# Minibinder design against MORN repeat-containing protein 4 from Podoplea

Target sequence: MEEQLELGKSYEKVVTLKKKHGKCGSYTHNDGSLFIGDFDENGVKSGMGHLEVPNGSTYDGQFQKGLPNGVGIMRFPDSSRYEGEFMQGWFHGHGVFQTIGGMKFEGEFRGGRIWGNGLLTFNDGKVGSEGYFQDSRFSRDGVAKDDIKKSRKIANFARRICNETSYDVGNGWKTEEQEQNEAIEVGADI

Starting binder sequence: MSEEDLSPEERVQRAFKRIIVTLIKNFRSVGLLDEEKHEKIVEYFRREMEKYSPELAEEFLREMEE

Co-folded model of the target and the binder:
């Protein structure tokens, strides 16, 4: 257990890094990336975490073997986002992808590609396609209700687990991140 | 091909590119994007991808032409 990564020079060592049980810490990479979250006994990212990369992208969610794996939320610098399942750093499983400007896909992903059943809509609810997509192409009309429902459930779950594990990610970052300061951390809650 | 060697960040960047291509092409094909809107949206995302790398933006444009 002494193999945990260097607790970062994060000025927030006293921050409310909170988890029910297990190891939690922060780590600042040489390239400027910041991770706040859980580590396994070998010091590898595992469990819940928050990752910021220098280009402005962030990930909140589950990690396994150092990579996004399980359920989480990826946010891009332009405010596009993916909420759903991840496998080893790829969007994989059911999820919801939404762009700034209102294009939204709800359905199945494999290896970072739209693949499987789903629904593509525009910001006012106009429907692009519903049915089966293969290798990022719409293949045929079909009923995707079950996959849409699963994708919405997974996205809601992603938001819930990320809210339950919120971290103070910055000491001066201004945007609409007021919630991390409003939530009295449940750091004593185990 | 060499996706096994991609860093986590590169995997996400490629996924972003691929998904955006899919979304734009589908809306174009079903008539929800006229030519002017299509060109604006393509240019918007080309610029966003160029922030990651010129190579990603070039790949995006190439795939949009397929």
């Amino acid at each position: 257990m002494e193999e945990q990564l260097e607790l970062g020079k994060s000025y927030e060592k006293v921050v409310t890094l909170k988890k029910k049980h297990g190891k939690c810490g922060s780590y600042t990479h040489n390239d400027g990336s910041l991770f706040i979250g859980d580590f396994d006994e070998n010091g590898v990212k595992s469990g819940m975490g928050h990752l910021e990369v220098p280009n402005g992208s962030t990930y909140d969610g589950q990690f396994q073997k150092g990579l996004p794996n399980g359920v989480g939320i990826m946010r891009f610098p332009d405010s596009s986002r993916y909420e759903g399942e991840f496998m080893q750093g790829w969007f994989h499983g059911h999820g919801v992808f939404q762009t700034i400007g209102g294009m939204k896909f709800e359905g199945e992903f494999r290896g970072g590609r739209i693949w499987g059943n789903g629904l593509l809509t525009f910001n006012d609810g106009k429907v692009g396609s519903e049915g089966y997509f293969q290798d990022s192409r719409f293949s045929r009309d079909g009923v995707a209700k079950d996959d849409i429902k699963k994708s919405r459930k997974i996205a809601n779950f992603a938001r819930r687990i990320c809210n339950e594990t919120s971290y103070d990610v910055g000491n001066g970052w201004k945007t609409e991140e007021q919630e991390q300061n409003e939530a009295i951390e449940v750091g004593a809650d185990i | 091909m060499s996706e096994e060697d991609l860093s986590p960040e590169e995997r996400v960047q490629r996924a972003f590119k691929r998904i955006i291509v899919t979304l734009i092409k589908n809306f174009r094909s079903v008539g929800l994007l006229d030519e002017e809107k299509h060109e604006k949206i393509v240019e918007y995302f080309r610029r966003e991808m160029e922030k990651y790398s010129p190579e990603l933006a070039e790949e995006f444009l190439r795939e949009m032409e397929e």

All structures and outcomes here come from computational predictions, not from measurements of binding.

## Trial 1: L32V

Binder Leu32, in the loop after helix 1, rested against target Lys126. Predicted affinity for the target worsened sharply with L32V, which was dropped. The variant had no reliable bound structure. The lost contact alone hardly explains this; valine's branching next to the backbone may have suited the loop poorly.

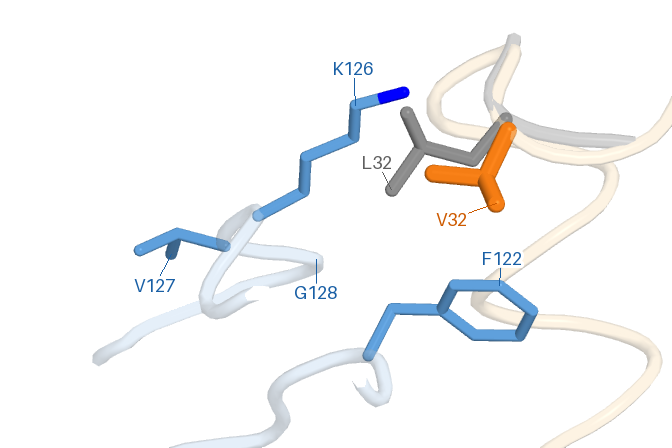
L32V overlaid on the earlier pose near target Lys126 and Val127, with the old side chain gray, the new one orange and target residues blue. Throughout, dashed lines are the polar contacts of just the one model drawn; the text counts only contacts that most of the models share.

## Trial 2: F16Y

Phe16, on binder helix 1, packed against target Phe76 and Phe97. With F16Y in place, predicted binding rose greatly, and the variant became the best design so far. Tyr16 kept both aromatic contacts and hydrogen-bonded to target Asp78. The gain probably came from the hydroxyl finding a polar partner at the edge of a hydrophobic patch.

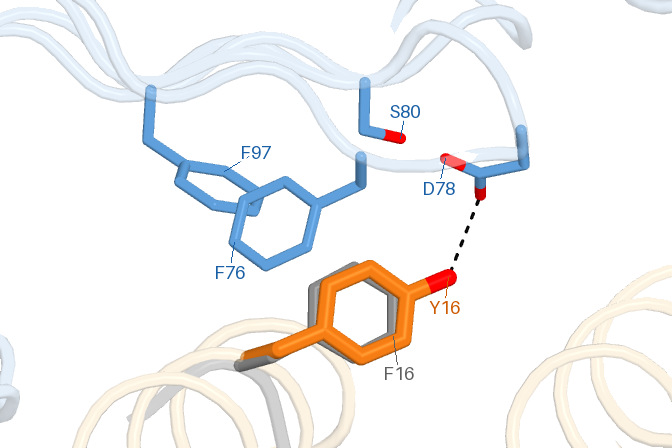
F16Y beside target Phe76, Asp78 and Phe97.

## Trial 3: Y16F, F27K, Y44L

Binder Tyr16 bonded to target Asp78, while binder Phe27 lay against target Met103, Leu120, Thr121, Phe122 and Gly128. Tyr44, on binder helix 2, only grazed the target. The computed effect on binding was strongly unfavorable, and the mutations were discarded. No dependable complex emerged. Y16F removed the useful hydroxyl, but the starting design had docked without it, so placing lysine in Phe27's largely nonpolar site was a plausible further cause.

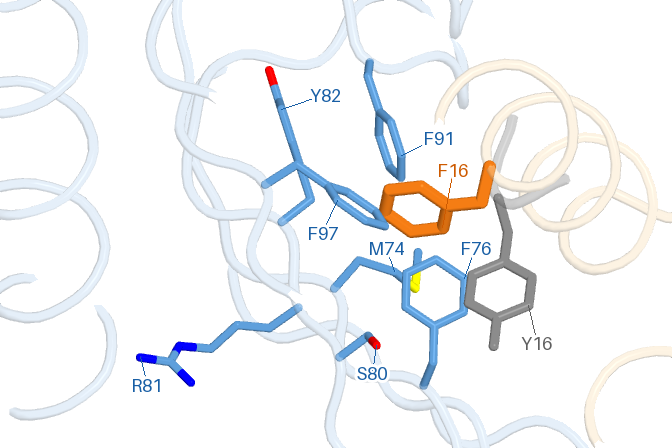
Y16F overlaid on the earlier pose near target Phe76 and Phe97.

## Trial 4: L32Q

Binder Leu32 still leaned on target Lys126. L32Q left predicted binding essentially unchanged and was not kept. Gln32 touched target Val127 instead, and small contacts shifted nearby. The position evidently did not require a hydrophobic residue. Like leucine, glutamine has no branch next to the backbone, which may explain why it fared better than valine.

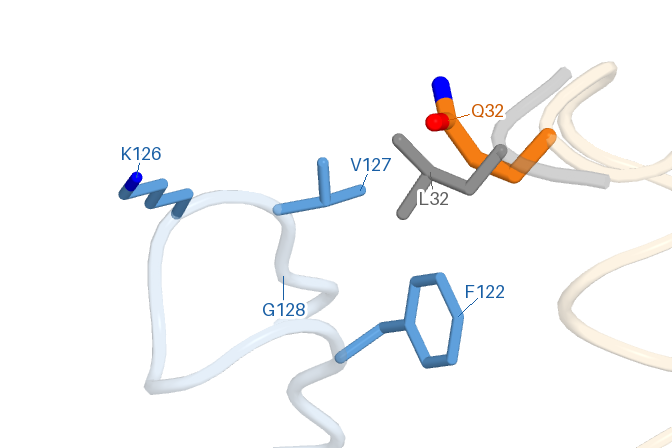
L32Q near target Lys126 and Val127.

## Trial 5: I19V

Ile19, on binder helix 1, sat among target Phe91, Phe97, Phe109 and Ile114. Modelled affinity held about steady with I19V, and isoleucine stayed. Valine lost touch with Phe109 but kept the rest, suggesting that the pocket tolerated a slightly smaller aliphatic residue.

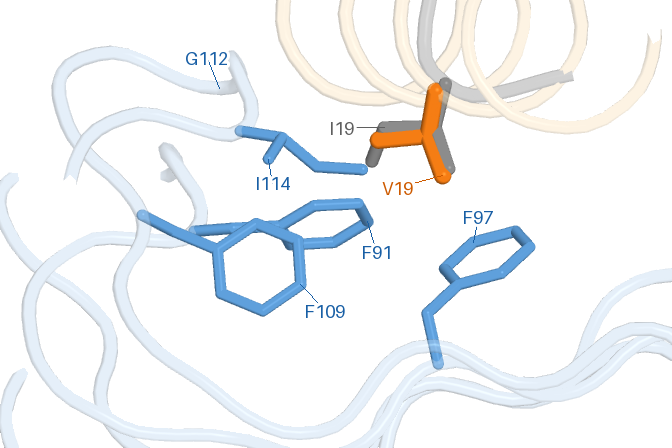
I19V among target Phe91, Phe97, Phe109 and Ile114.

## Trial 6: P8L, A15G, S29K

On binder helix 1, Pro8 touched target Leu67, Ala15 touched target Phe91 and Gly112, and Ser29 had no consistent partner. With these mutations in place, predicted binding rose, and all were carried forward. Leu8 reached target Pro68 and Gly89, Gly15 only brushed the surface, and Lys29 made no stable contact. Binder Glu9 no longer sat near the like-charged target Asp31, and binder Arg14 met target Trp90. The helix may have settled more favorably, though no single mutation could be credited.

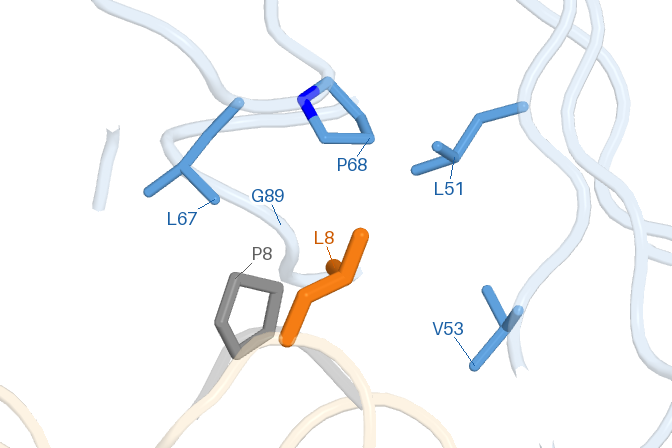
P8L near target Leu67, Pro68 and Gly89.

## Trial 7: L8A, V12K, Y16L

Binder Leu8 contacted target Pro68 and Gly89, binder Val12 packed against target Met74 and Phe76, and binder Tyr16 engaged target Phe76 and Asp78. The predicted effect was strongly unfavorable, and none was retained. The variant could not be placed on the target with confidence. Reduced packing, a charge in a hydrophobic site and loss of the Asp78 hydrogen bond could all have contributed.

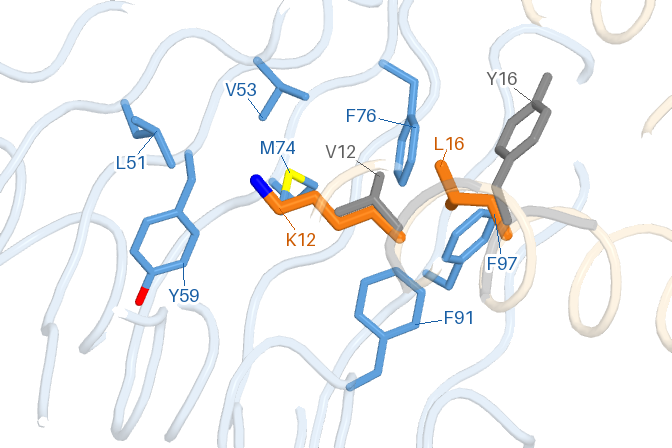
Y16L and V12K overlaid on the earlier pose near target Met74, Phe76 and Phe97.

## Trial 8: E3D, I19V, I41L

Glu3, in the binder's N-terminal loop, touched target Trp90 and formed a salt bridge with target Arg113. Binder Ile19 occupied its aromatic pocket, and Ile41 on binder helix 2 skimmed target Met103. These mutations left computed binding about the same and were set aside. Asp3 kept Trp90 but lost the salt bridge, Val19 kept its hydrophobic partners, and Leu41 had no lasting contact. The salt bridge therefore seemed dispensable.

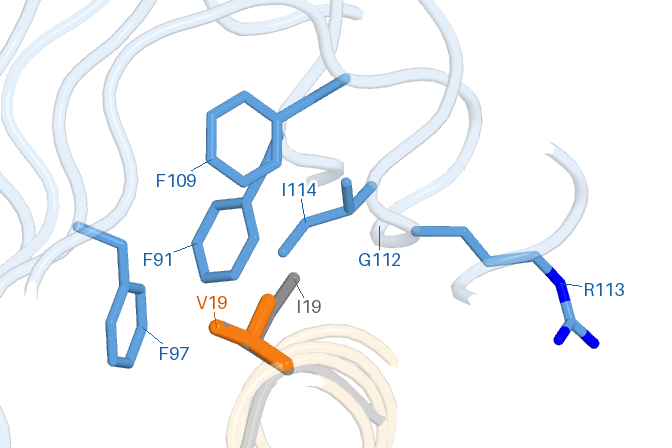
I19V near target Phe91, Phe97, Phe109 and Ile114.

## Trial 9: L8V, E9V, R14Y

Early in binder helix 1, Leu8 met target Pro68 and Gly89, Glu9 met target Val53 and Asn55, and Arg14 met target Trp90. Predicted affinity was maintained, and the best design so far stood. Val8 kept only Pro68 and Val9 only Val53, while Tyr14 reached both Trp90 and target Arg113. Binder Arg18 traded a backbone hydrogen bond for a salt bridge with target Asp135. Gains and losses may have offset each other.

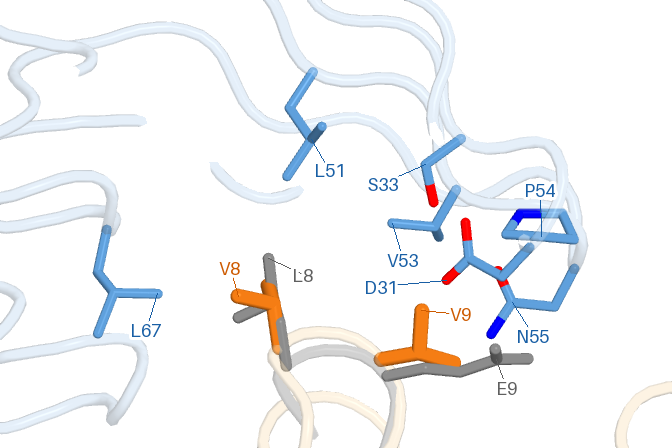
L8V and E9V near target Val53, Asn55 and Leu67.

## Trial 10: I19W

Binder Ile19 was surrounded by target Phe91, Phe97, Phe109, Arg113 and Ile114. With I19W in place, predicted binding fell steeply, and the mutation was rejected. No credible bound pose remained. A pocket that accepted isoleucine and valine probably had no room for an indole ring.

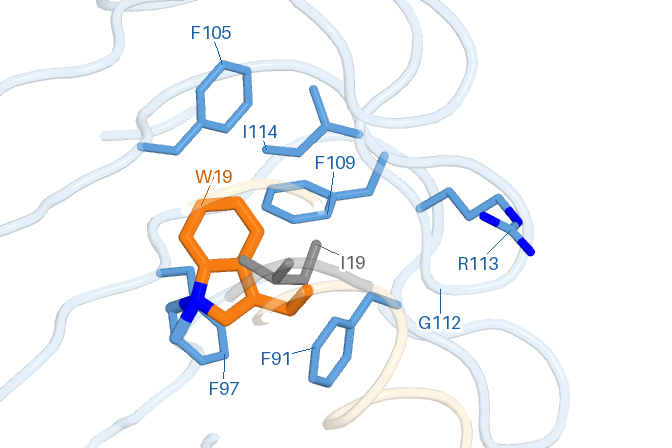
I19W among target Phe91, Phe97, Phe109 and Ile114.

## Trial 11: L6F, L23R, Y52V

Binder Leu6, in the N-terminal loop, touched target Trp90. Leu23 on binder helix 1 packed against target Phe97, Met103 and Leu120, and Tyr52 on binder helix 2 against target Asn55 and Pro77. The modelled effect on binding was heavily unfavorable, and the set was dropped. The complex became too uncertain to interpret. Arginine in Leu23's hydrophobic site was the likeliest cause, though it was never tested alone.

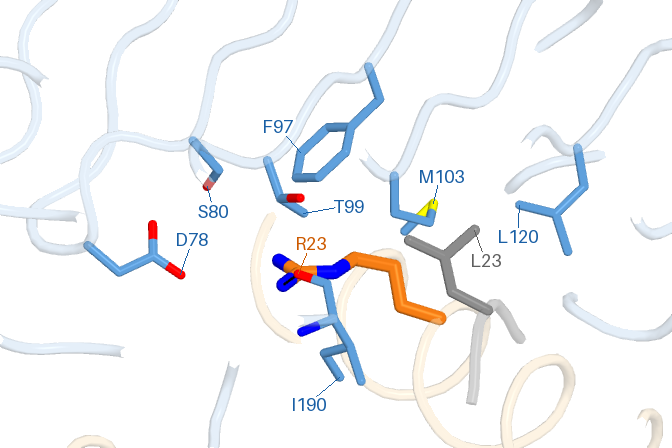
L23R near target Phe97, Met103 and Leu120.

## Trial 12: I19V, V30L, E63K

Binder Ile19 sat in its aromatic pocket, binder Val30 touched target Gly128 from the end of helix 1, and Glu63 on binder helix 3 had no regular partner. Together the mutations strengthened predicted binding, giving a new best design so far. Val19 retained its hydrophobic contacts, Leu30 lay against target Ser129, and Lys63 stayed clear of the target. Binder Thr22 gained a hydrogen bond to target Asp135, although some nearby contacts were lost. Since I19V had been neutral alone, the benefit probably involved the other mutations or the combination.

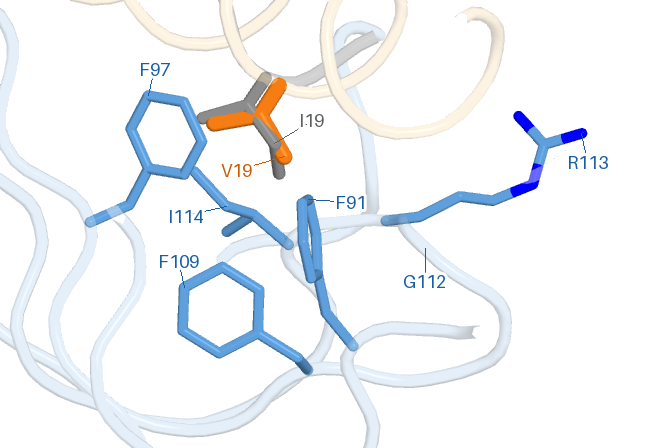
I19V beside target Phe91, Phe97, Phe109 and Ile114.

## Trial 13: E3D

Binder Glu3 now touched only target Trp90. Predicted affinity stayed about level with E3D, which was not adopted. Asp3 made the same contact, so side-chain length seemed to matter little here.

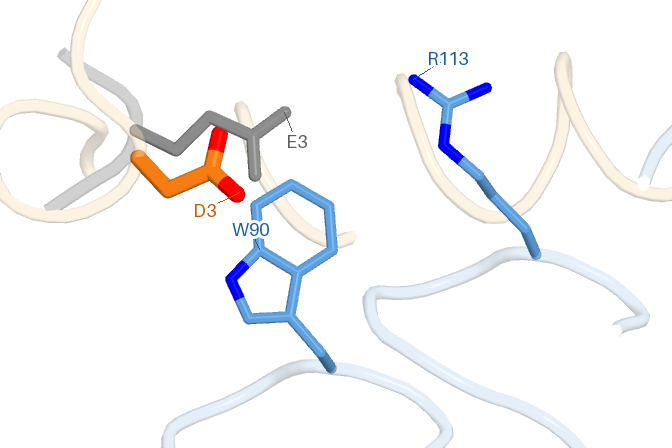
E3D near target Trp90 and Arg113.

## Trial 14: L8A, V12K, G15L

Binder Leu8 covered target Leu67, Pro68 and Gly89, and binder Val12 packed against target Met74 and Phe76. Binder Gly15 lay just off target Trp90, Phe91 and Gly112. With these mutations in place, computed binding fell sharply, and they were discarded. No trustworthy pose was found. L8A and V12K recurred from trial 7, casting suspicion on the pair, particularly the lysine. Leu15 may also have crowded the surface.

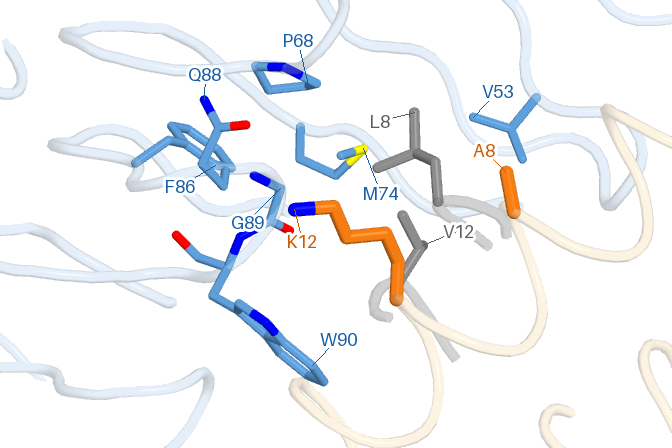
V12K and L8A overlaid on the earlier pose near target Pro68, Met74 and Gly89.

## Trial 15: F45Y

Phe45, on binder helix 2, packed against target Thr99 and Met103. The predicted effect of F45Y was negligible, and phenylalanine stayed. Tyr45 kept only Met103. Unlike at position 16, the added hydroxyl found no hydrogen-bond partner on the target, which probably explained the lack of gain.

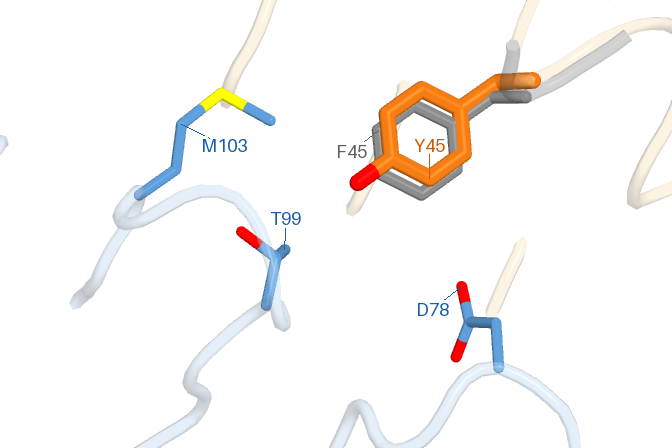
F45Y near target Asp78, Thr99 and Met103.

## The final design

The overall best came from trial 12 and carried P8L, A15G, F16Y, I19V, S29K, V30L and E63K. It was predicted to bind far better than the starting design, with a confidently modelled interface.

Final binder sequence: MSEEDLSLEERVQRGYKRVIVTLIKNFRKLGLLDEEKHEKIVEYFRREMEKYSPELAEEFLRKMEE

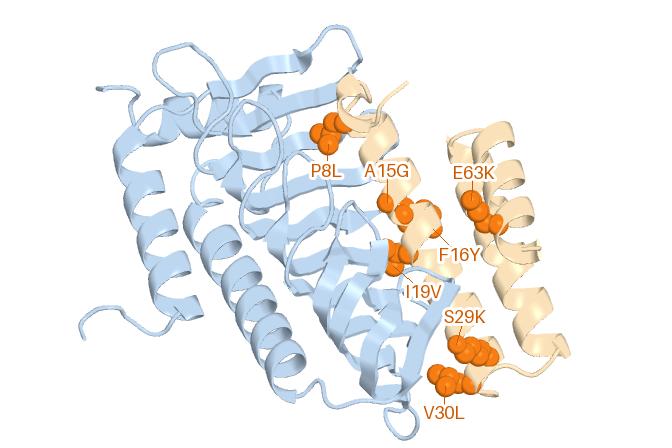
The final complex, with the target pale blue, the binder pale orange and side chains that differ from the start as orange spheres.

## What this target wants from a binder

The predictions favored a hydrophobic face on binder helix 1, laid along the target's nonpolar strands. Binder Val12 covered target Met74 and Phe76, while binder Leu23 and Phe27 shared the patch around target Met103. Position 19 suited valine or isoleucine, amid target Phe91, Phe97, Phe109 and Ile114. The clearest single gain was binder Tyr16, whose ring packed on target Phe76 while its hydroxyl bonded to target Asp78.

Around this core, the predictions favored Leu8, Gly15 and Lys29 as one binder group, and Val19, Leu30 and Lys63 as another. Binder position 3 accepted either acidic residue, position 32 leucine or glutamine, and position 45 phenylalanine or tyrosine.

They argued against tryptophan at binder position 19, valine at 32 and loss of the Tyr16 hydroxyl. Positive charges at binder positions 12, 23 and 27 also looked best avoided, although each was tried only alongside other mutations.